# Minibinder design against a Bacteroidota four helix bundle protein

Target sequence: MSVYSKNFKHQLIWQKSLELVQEIYALTRQLDITKQKNLITQLRNNVDALHSNIALSLIKIYSNSYNDIILQSLDLCDNLRAQILLLLKDQYITEIIANDKLEKINTIYQALYELLKEKNLPYAN

Starting binder, 64 residues: MASLKTRRKRARLKRASEKSFEKLLEFRDRNPEDADSEEVTAAARELVKPISEPLKKMILAILE

Co-folded model of the target and the binder:
């Protein structure tokens, strides 16, 4: 895969992760802080970490640690998904809202997973 | 339901995000041979913080 194609994919993921930060902050502003402080804090910390790790992965694209940074980012997506599902299970958000956020998280997850596959399988030259 | 003021804030965020991405590319391309050094790794983590904080402030302004 060319450097241009890899840079473009990273730019798209970077933009999508920033949109997800906006979505999580908007969602958590609607939650009752007196009842959900821990989950609100976890959601915000995890999405901030995801956005920062995506930036770090671009910087470290030539590094032996690149794959580990991508794997950490996939784990943050898993945590965000679990936290959204917990809000749904406890009925703090609707299924429509939960599915919307899960779809956006999954889009980022799949894009990150494809970056990981391309690094480990340079089959396409 | 987005106001003109909100659309302008989002446009500013998008432009700031694009400029921030360019800064990340410039840092990476300056240090490609040192990608695994502890000094470059520490510098990378420190660069990410001042890139992310202004973007987050702009997000909070949009949500208000």
């Amino acid at each position: 895969m060319s450097v241009y194609s890899k840079n473009f994919k990273h730019q798209l993921i970077w933009q999508k992760s920033l949109e997800l930060v906006q979505e999580i902050y908007a969602l958590t502003r609607q939650l009752d802080i007196t009842k959900q402080k821990n989950l609100i804090t976890q959601l915000r910390n995890n999405v901030d970490a995801l956005h920062s790790n995506i930036a770090l992965s671009l910087i470290k694209i030539y590094s032996n640690s690149y794959n580990d940074i991508i794997l950490q980012s996939l784990d943050l997506c898993d945590n965000l998904r679990a936290q959204i599902l917990l809000l749904l299970k406890d009925q703090y958000i609707t299924e429509i809202i939960a599915n919307d956020k899960l779809e956006k998280i999954n889009t980022i997850y799949q894009a990150l997973y494809e970056l990981l596959k391309e690094k480990n399988l340079p089959y396409a030259n | 339901m987005a106001s003109l003021k909100t659309r302008r804030k989002r446009a500013r965020l998008k432009r700031a995000s694009e400029k921030s991405f360019e800064k990340l590319l410039e840092f990476r391309d300056r240090n490609p041979e040192d990608a695994d050094s502890e000094e470059v790794t520490a510098a990378a983590r420190e660069l990410v913080k001042p890139i992310s904080e202004p973007l987050k402030k702009m997000i909070l302004a949009i949500l208000e």

The site on this four helix bundle protein from Bacteroidota took in a helical stretch from Val3 to Arg29, another from Asp48 to Lys60, and the loop from Ile61 to Asn64. The binder met it with two helices and their connecting loop. All structures and binding outcomes here were computed, not measured. Each round made substitutions in the binder and compared the result with the baseline, the best design up to that point.

Round 1. In terms of predicted binding, Ser20 to Met with Leu24 to Val was a large step backward. In the binder's first helix, Leu24 had rested against target Trp14, Ala55, Leu58 and Ile59, while the shorter valine reached only Leu58 and Ile59. Met20, like the serine, only grazed target Trp14. Thinner hydrophobic packing may have contributed, but the substitutions were not separated, and neither was kept.

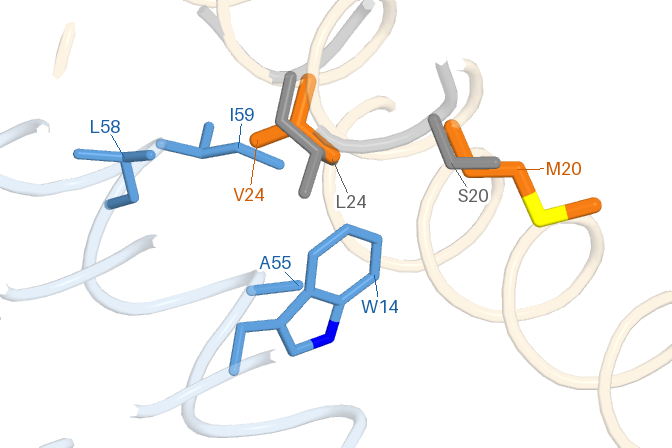
Leu24 to Val and Ser20 to Met beside target Trp14, Ala55, Leu58 and Ile59, with old side chains gray, new ones orange and target residues blue. Dashes in these pictures mark polar contacts in a single prediction; the discussion ignores those that don't recur across predictions.

Round 2. In silico, Phe27 to Val with Glu64 to His lowered affinity sharply. Position 27, in the first helix, touched target Ile59 with either side chain, and the binder's last residue stayed at the fringe of target Arg29. Valine offers less surface than an aromatic ring and suits helices less well, but the contacts themselves did not explain the drop. Both were discarded.

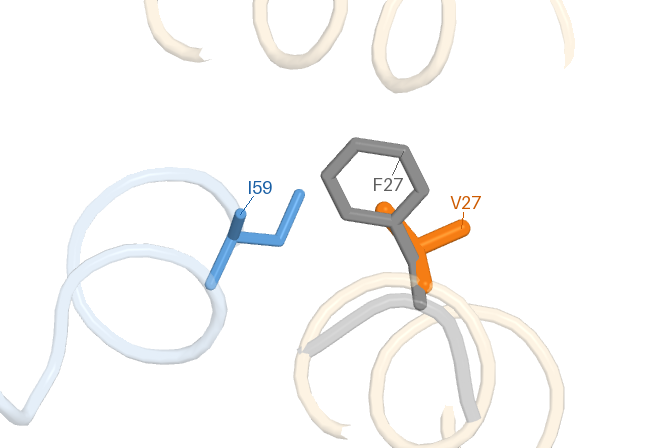
Phe27 to Val beside target Ile59.

Round 3. Once Pro32 to Lys and Ala61 to Asp were in the sequence, predicted affinity was higher. Lys32, in the connecting loop, lay against target Tyr62 as the proline had. Position 61, in the second helix, had no lasting target contact before or after, and binder Ser17 lost a hydrogen bond to target Trp14. Nothing in these contacts accounted for the gain. Both substitutions entered the baseline.

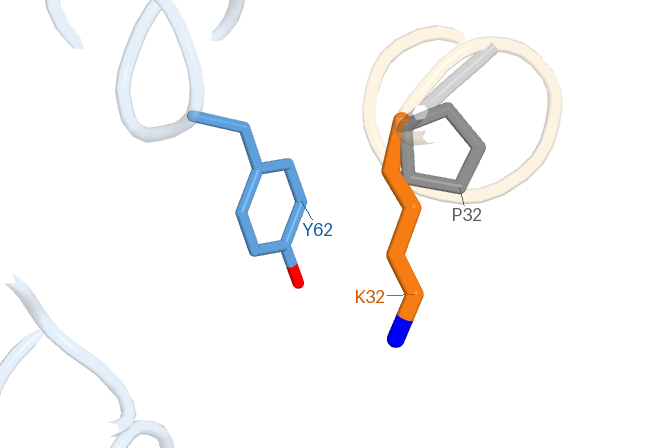
Pro32 to Lys beside target Tyr62.

Round 4. Leu24 to Ile with Lys56 to Arg tended to worsen modelled binding. Ile24 kept the leucine's partners. In the second helix, Arg56 retained the salt bridge to target Asp48 and added packing with that residue and Tyr25. Elsewhere, binder Val48 lost target Ala55, and binder Ser17 lost its backbone hydrogen bond to Trp14. Isoleucine's branching near the backbone may have shifted the fit, though neither substitution was isolated. The baseline stood.

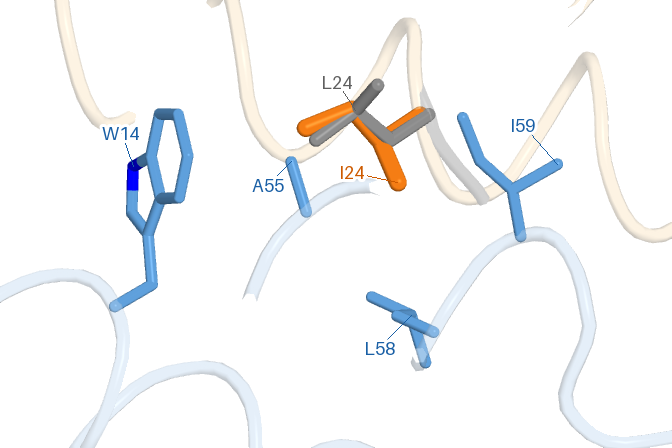
Leu24 to Ile among target Trp14, Ala55, Leu58 and Ile59.

Round 5. The variant with Arg28 to Trp and Ala35 to Arg underperformed the baseline in predicted binding. At position 28 in the first helix, tryptophan gave up the hydrogen bond to target Asn7 and contact with Leu58, gaining Val3 and a bond to the Ile61 backbone. In the loop, Arg35 kept the backbone bond to target Lys60 and also bonded to the Ile61 backbone, but lost the alanine's fit against Tyr62 and Ser63. The bulky pair may have disturbed the seating on the target's loop, and was dropped.

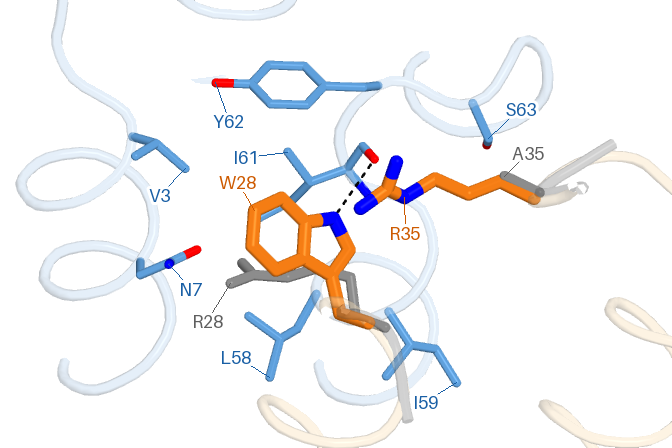
Arg28 to Trp and Ala35 to Arg near target Asn7, Leu58, Ile61, Tyr62 and Ser63.

Round 6. For computed binding, Ser20 to Gly was an improvement over the baseline. The serine, in the first helix, had only brushed target Trp14, and glycine made no persistent contact. With no new interaction to explain the gain, one possibility is that removing the side chain gave the tryptophan ring room, which would also fit the poor showing of the Met20 variant. Gly20 was carried forward.

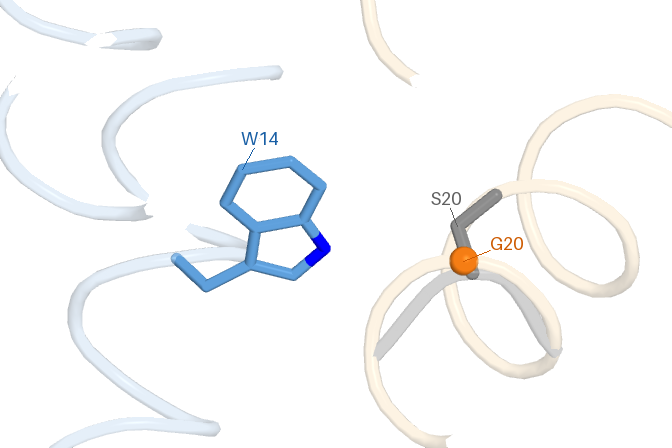
Ser20 to Gly beside target Trp14.

Round 7. In silico, Leu13 to Val with Asp29 to Thr did not appreciably alter affinity. Both lay in the first helix. Valine nearly lost the leucine's contact with target Leu18, and threonine lost a marginal one with Tyr62. Binder Lys56 and Ile59 picked up hydrogen bonds to target Tyr25 and Gln22, respectively. The lost contacts were either minor or offset, and the pair was not kept.

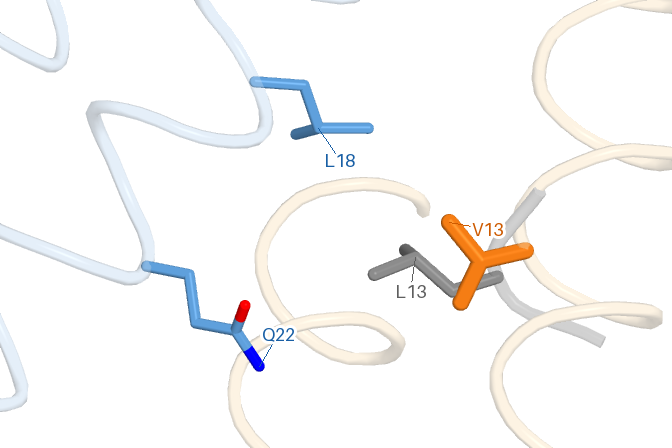
Leu13 to Val near target Leu18 and Gln22.

Round 8. With Asp36 to His and Ser52 to Tyr in place, expected affinity was about the same. In the loop, His36 still nestled against target Ser63 and Asn64 and hydrogen-bonded to Asn64, but lost the bond to Ser63. In the second helix, Tyr52 reached target Val21, Asp48 and His51 and bonded to Asp48, where the serine had made only glancing contact. The added contacts brought no net benefit, so neither substitution was adopted.

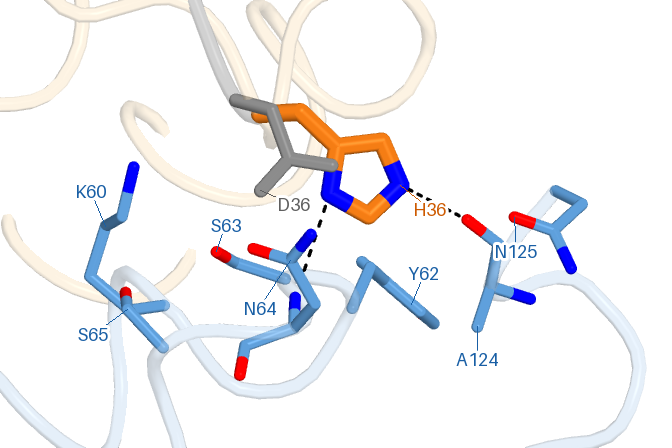
Asp36 to His near target Tyr62, Ser63, Asn64 and Ser65.

Round 9. Arg28 to Gln tended to leave predicted binding alone. Glutamine preserved the hydrogen bond to target Asn7 and the packing with Ile59, Ile61 and Tyr62, and exchanged packing against Leu58 for a bond to its backbone. This suggested that reach and hydrogen bonding mattered more here than positive charge. Arg28 stayed.

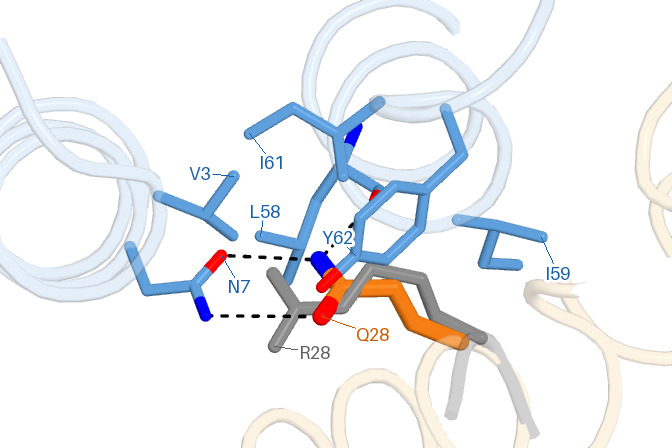
Arg28 to Gln among target Asn7, Leu58, Ile59, Ile61 and Tyr62.

Round 10. The variant with Lys56 to Arg and Ile59 to Val outperformed the baseline in modelled binding. Arg56 left target Tyr25, kept the Asp48 salt bridge, settled against Val21, Asp48 and His51, and hydrogen-bonded to His51, Ser52 and the Asp48 backbone. Val59, a turn further along the second helix, kept target Leu18 and Gln22 and traded Val21 for Tyr25. The smaller valine may have made room for arginine's guanidinium group to form a network it had lacked in round 4. Both were carried forward.

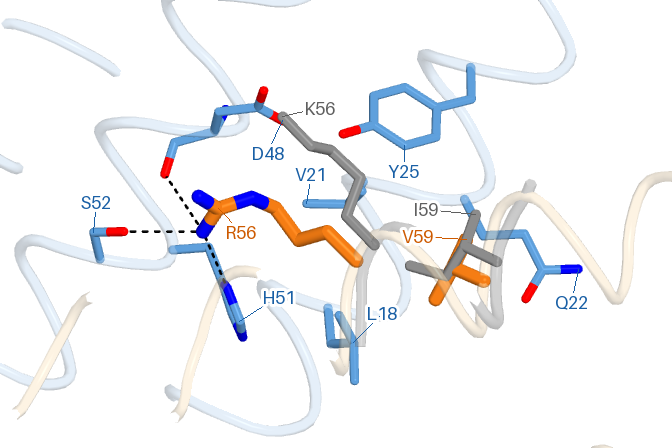
Lys56 to Arg and Ile59 to Val near target Val21, Tyr25, Asp48, His51 and Ser52.

Round 11. In terms of predicted binding, Lys19 to Leu was neither a gain nor a loss. Neither side chain at this first-helix position engaged the target, so the extra hydrophobic surface had no partner there. Some contacts shifted elsewhere, including the loss of binder Leu13 against target Leu18. Lys19 remained.

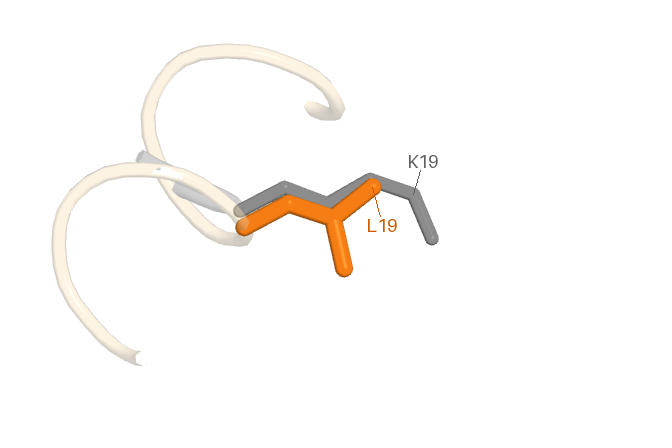
Lys19 to Leu, with no target residue close enough to be drawn.

Round 12. In silico, Asp36 to Tyr lowered affinity by a large margin. The aspartate had fitted against target Ser63 and Asn64 and hydrogen-bonded to both, whereas tyrosine held no stable contact. Binder Phe27 also came away from target Ile59. Since the His36 variant had kept much of this attachment, the likely problem was tyrosine's size and distant hydroxyl more than the lost charge. Asp36 was retained.

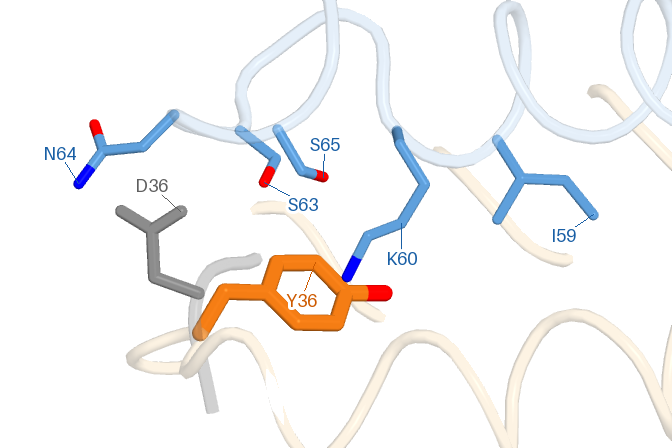
Asp36 to Tyr near target Lys60, Ser63, Asn64 and Ser65.

Round 13. Once Ala35 to Ile was in the sequence, computed affinity was essentially unchanged. Isoleucine kept the backbone hydrogen bond to target Lys60 and the contacts with Tyr62 and Ser63, and added packing against Lys60. A backbone bond needs no particular side chain, which may partly explain the tolerance. The baseline kept Ala35.

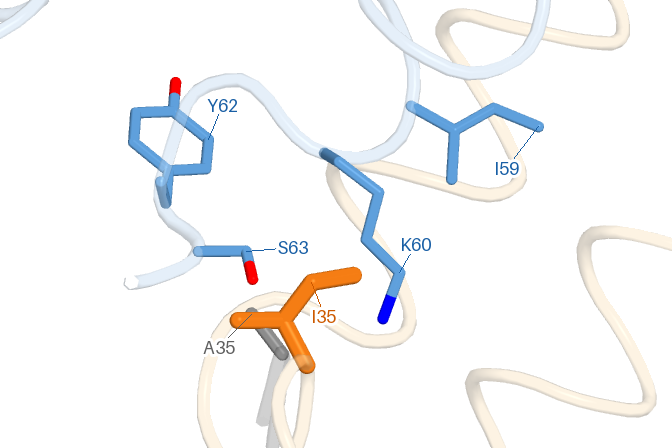
Ala35 to Ile beside target Lys60, Tyr62 and Ser63.

Round 14. Leu25 to Val with Glu64 to Ala left predicted binding much as it was. Val25, in the first helix, held on to target Leu58 but lost Asn7, which binder Phe21 now touched. Position 64 remained marginal to target Arg29, and its negative charge appeared dispensable. Neither substitution was taken up.

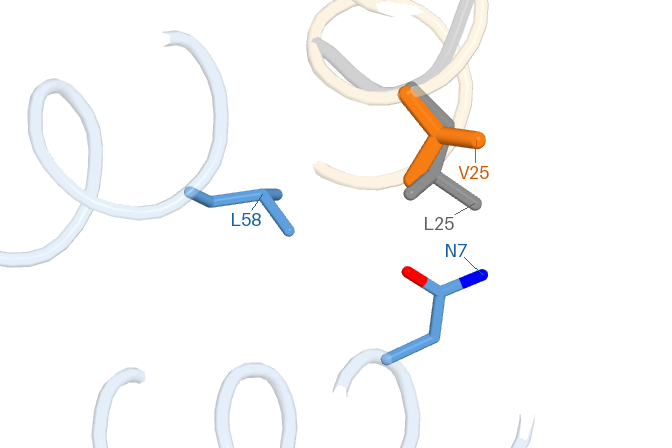
Leu25 to Val near target Asn7 and Leu58.

Round 15. The variant with Glu18 to Asp and Leu24 to Ser fell far below the baseline in modelled binding. Ser24 kept target Trp14 and Ile59 but lost Ala55 and Leu58, while position 18, also in the first helix, merely moved a faint contact from target Gln11 to Gln15. Binder Arg28 lost target Leu58, and binder Ala44 lost Ile59. A small polar residue plausibly covered this hydrophobic patch poorly, though aspartate's weaker helix preference could also have contributed. Both were rejected.

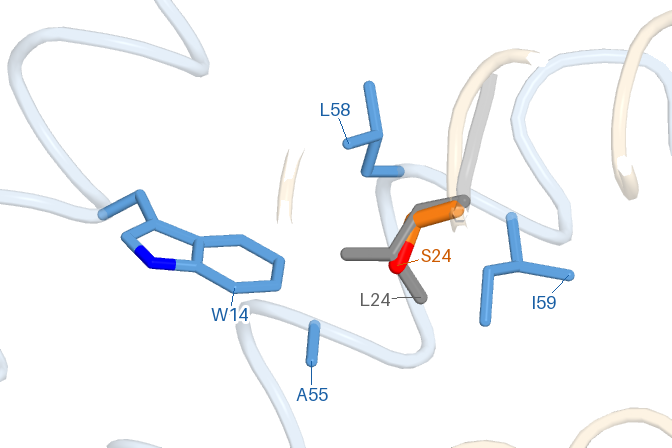
Leu24 to Ser among target Trp14, Ala55, Leu58 and Ile59.

Round 16. For expected binding, Arg10 to Met with Ala35 to Ile was level with the baseline. Position 10, in the first helix, only skimmed target Gln22 in either form. Ile35 again kept its backbone bond to target Lys60, this time lying against Ile59, Lys60 and Ser63 without Tyr62. The result agreed with round 13, and the baseline was unchanged.

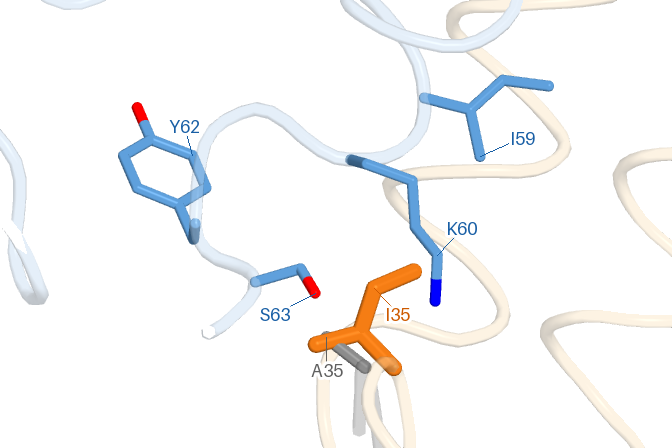
Ala35 to Ile near target Ile59, Lys60, Tyr62 and Ser63.

Round 17. In silico, Glu18 to Ala made no real difference to affinity. Alanine removed only a slight contact with target Gln11, so the glutamate seemed to add little at the interface. That made loss of the glutamate an unlikely explanation for round 15, although it did not clear aspartate. Glu18 stayed.

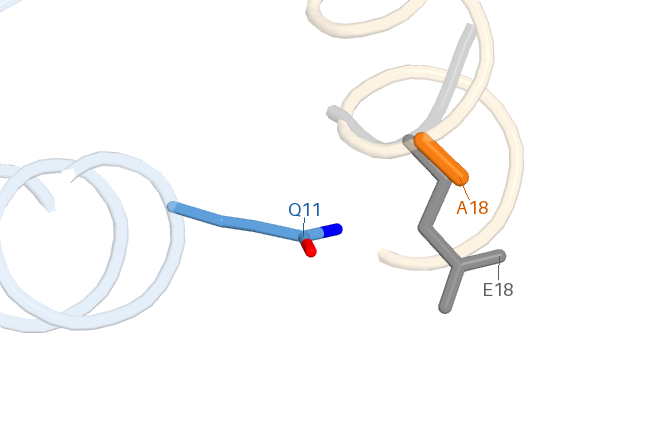
Glu18 to Ala near target Gln11.

Round 18. Once Arg28 to Ser and Arg56 to Lys were introduced, predicted affinity was lower. Ser28 bonded to the target's Leu58 backbone and kept Ile59 and Tyr62, but lost Asn7 and Ile61. Lys56 preserved the Asp48 salt bridge but turned to target Tyr25, abandoning Val21, His51 and Ser52. Either loss could have been responsible, and both arginines were retained.

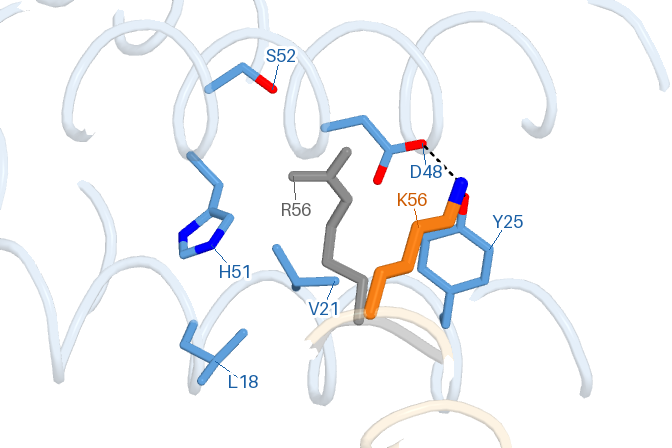
Arg56 to Lys near target Val21, Tyr25, Asp48, His51 and Ser52.

Round 19. Leu24 to Ser with Ala35 to Ile tended to leave modelled binding where it was. Ser24 touched only target Ile59, losing Trp14, Ala55 and Leu58, while Ile35 made the same contacts as in round 13. The contacts did not explain why serine was tolerated here and not in round 15. Ile35 may have compensated, or Asp18 may have caused much of the earlier drop. The pair was not kept.

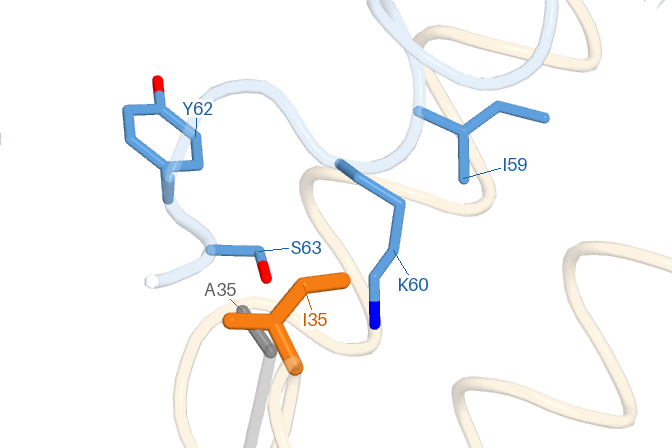
Ala35 to Ile alongside target Ile59, Lys60, Tyr62 and Ser63.

The best design was the baseline set in round 10, carrying Ser20 to Gly, Pro32 to Lys, Lys56 to Arg, Ile59 to Val and Ala61 to Asp. Its predicted binding was far better than that of the starting binder, and its interface was modelled with confidence.

Final binder: MASLKTRRKRARLKRASEKGFEKLLEFRDRNKEDADSEEVTAAARELVKPISEPLRKMVLDILE

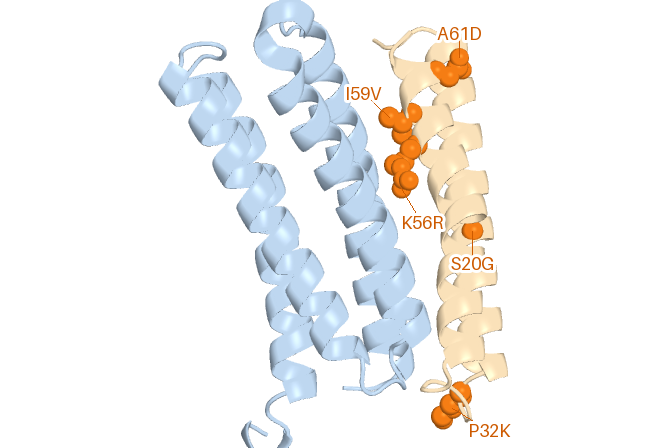
The whole final complex, with the target pale blue, the binder pale orange and side chains that differ from the start as orange spheres.

The predictions favored hydrophobic cover for target Trp14, Leu18, Ala55, Leu58 and Ile59, supplied mainly by binder Phe21, Leu24, Phe27, Ile51 and Leu55, with Leu60 and Leu63 against target Tyr25. Of these, only positions 24 and 27 were varied, always in pairs. Leucine and phenylalanine remained the safer choices there, although one Ser24 variant held level. Beside target Trp14, glycine was preferred at binder position 20.

Among polar contacts, the predictions favored Arg56 paired with Val59, linking target Asp48, His51 and Ser52. Binder position 28 suited a long hydrogen-bonding side chain, arginine or glutamine, that reached target Asn7. Position 36 suited a compact polar one, such as aspartate, against target Ser63 and Asn64, and position 35 accepted alanine or isoleucine. Lys32 and Asp61 helped as a pair, for reasons that stayed unclear. The clearest thing to avoid was tyrosine at 36. Variants combining Trp28 with Arg35, Ser28 with Lys56, or Asp18 with Ser24 were also disfavored, while the substitutions tried at peripheral positions 10, 19 and 64 offered no predicted gain.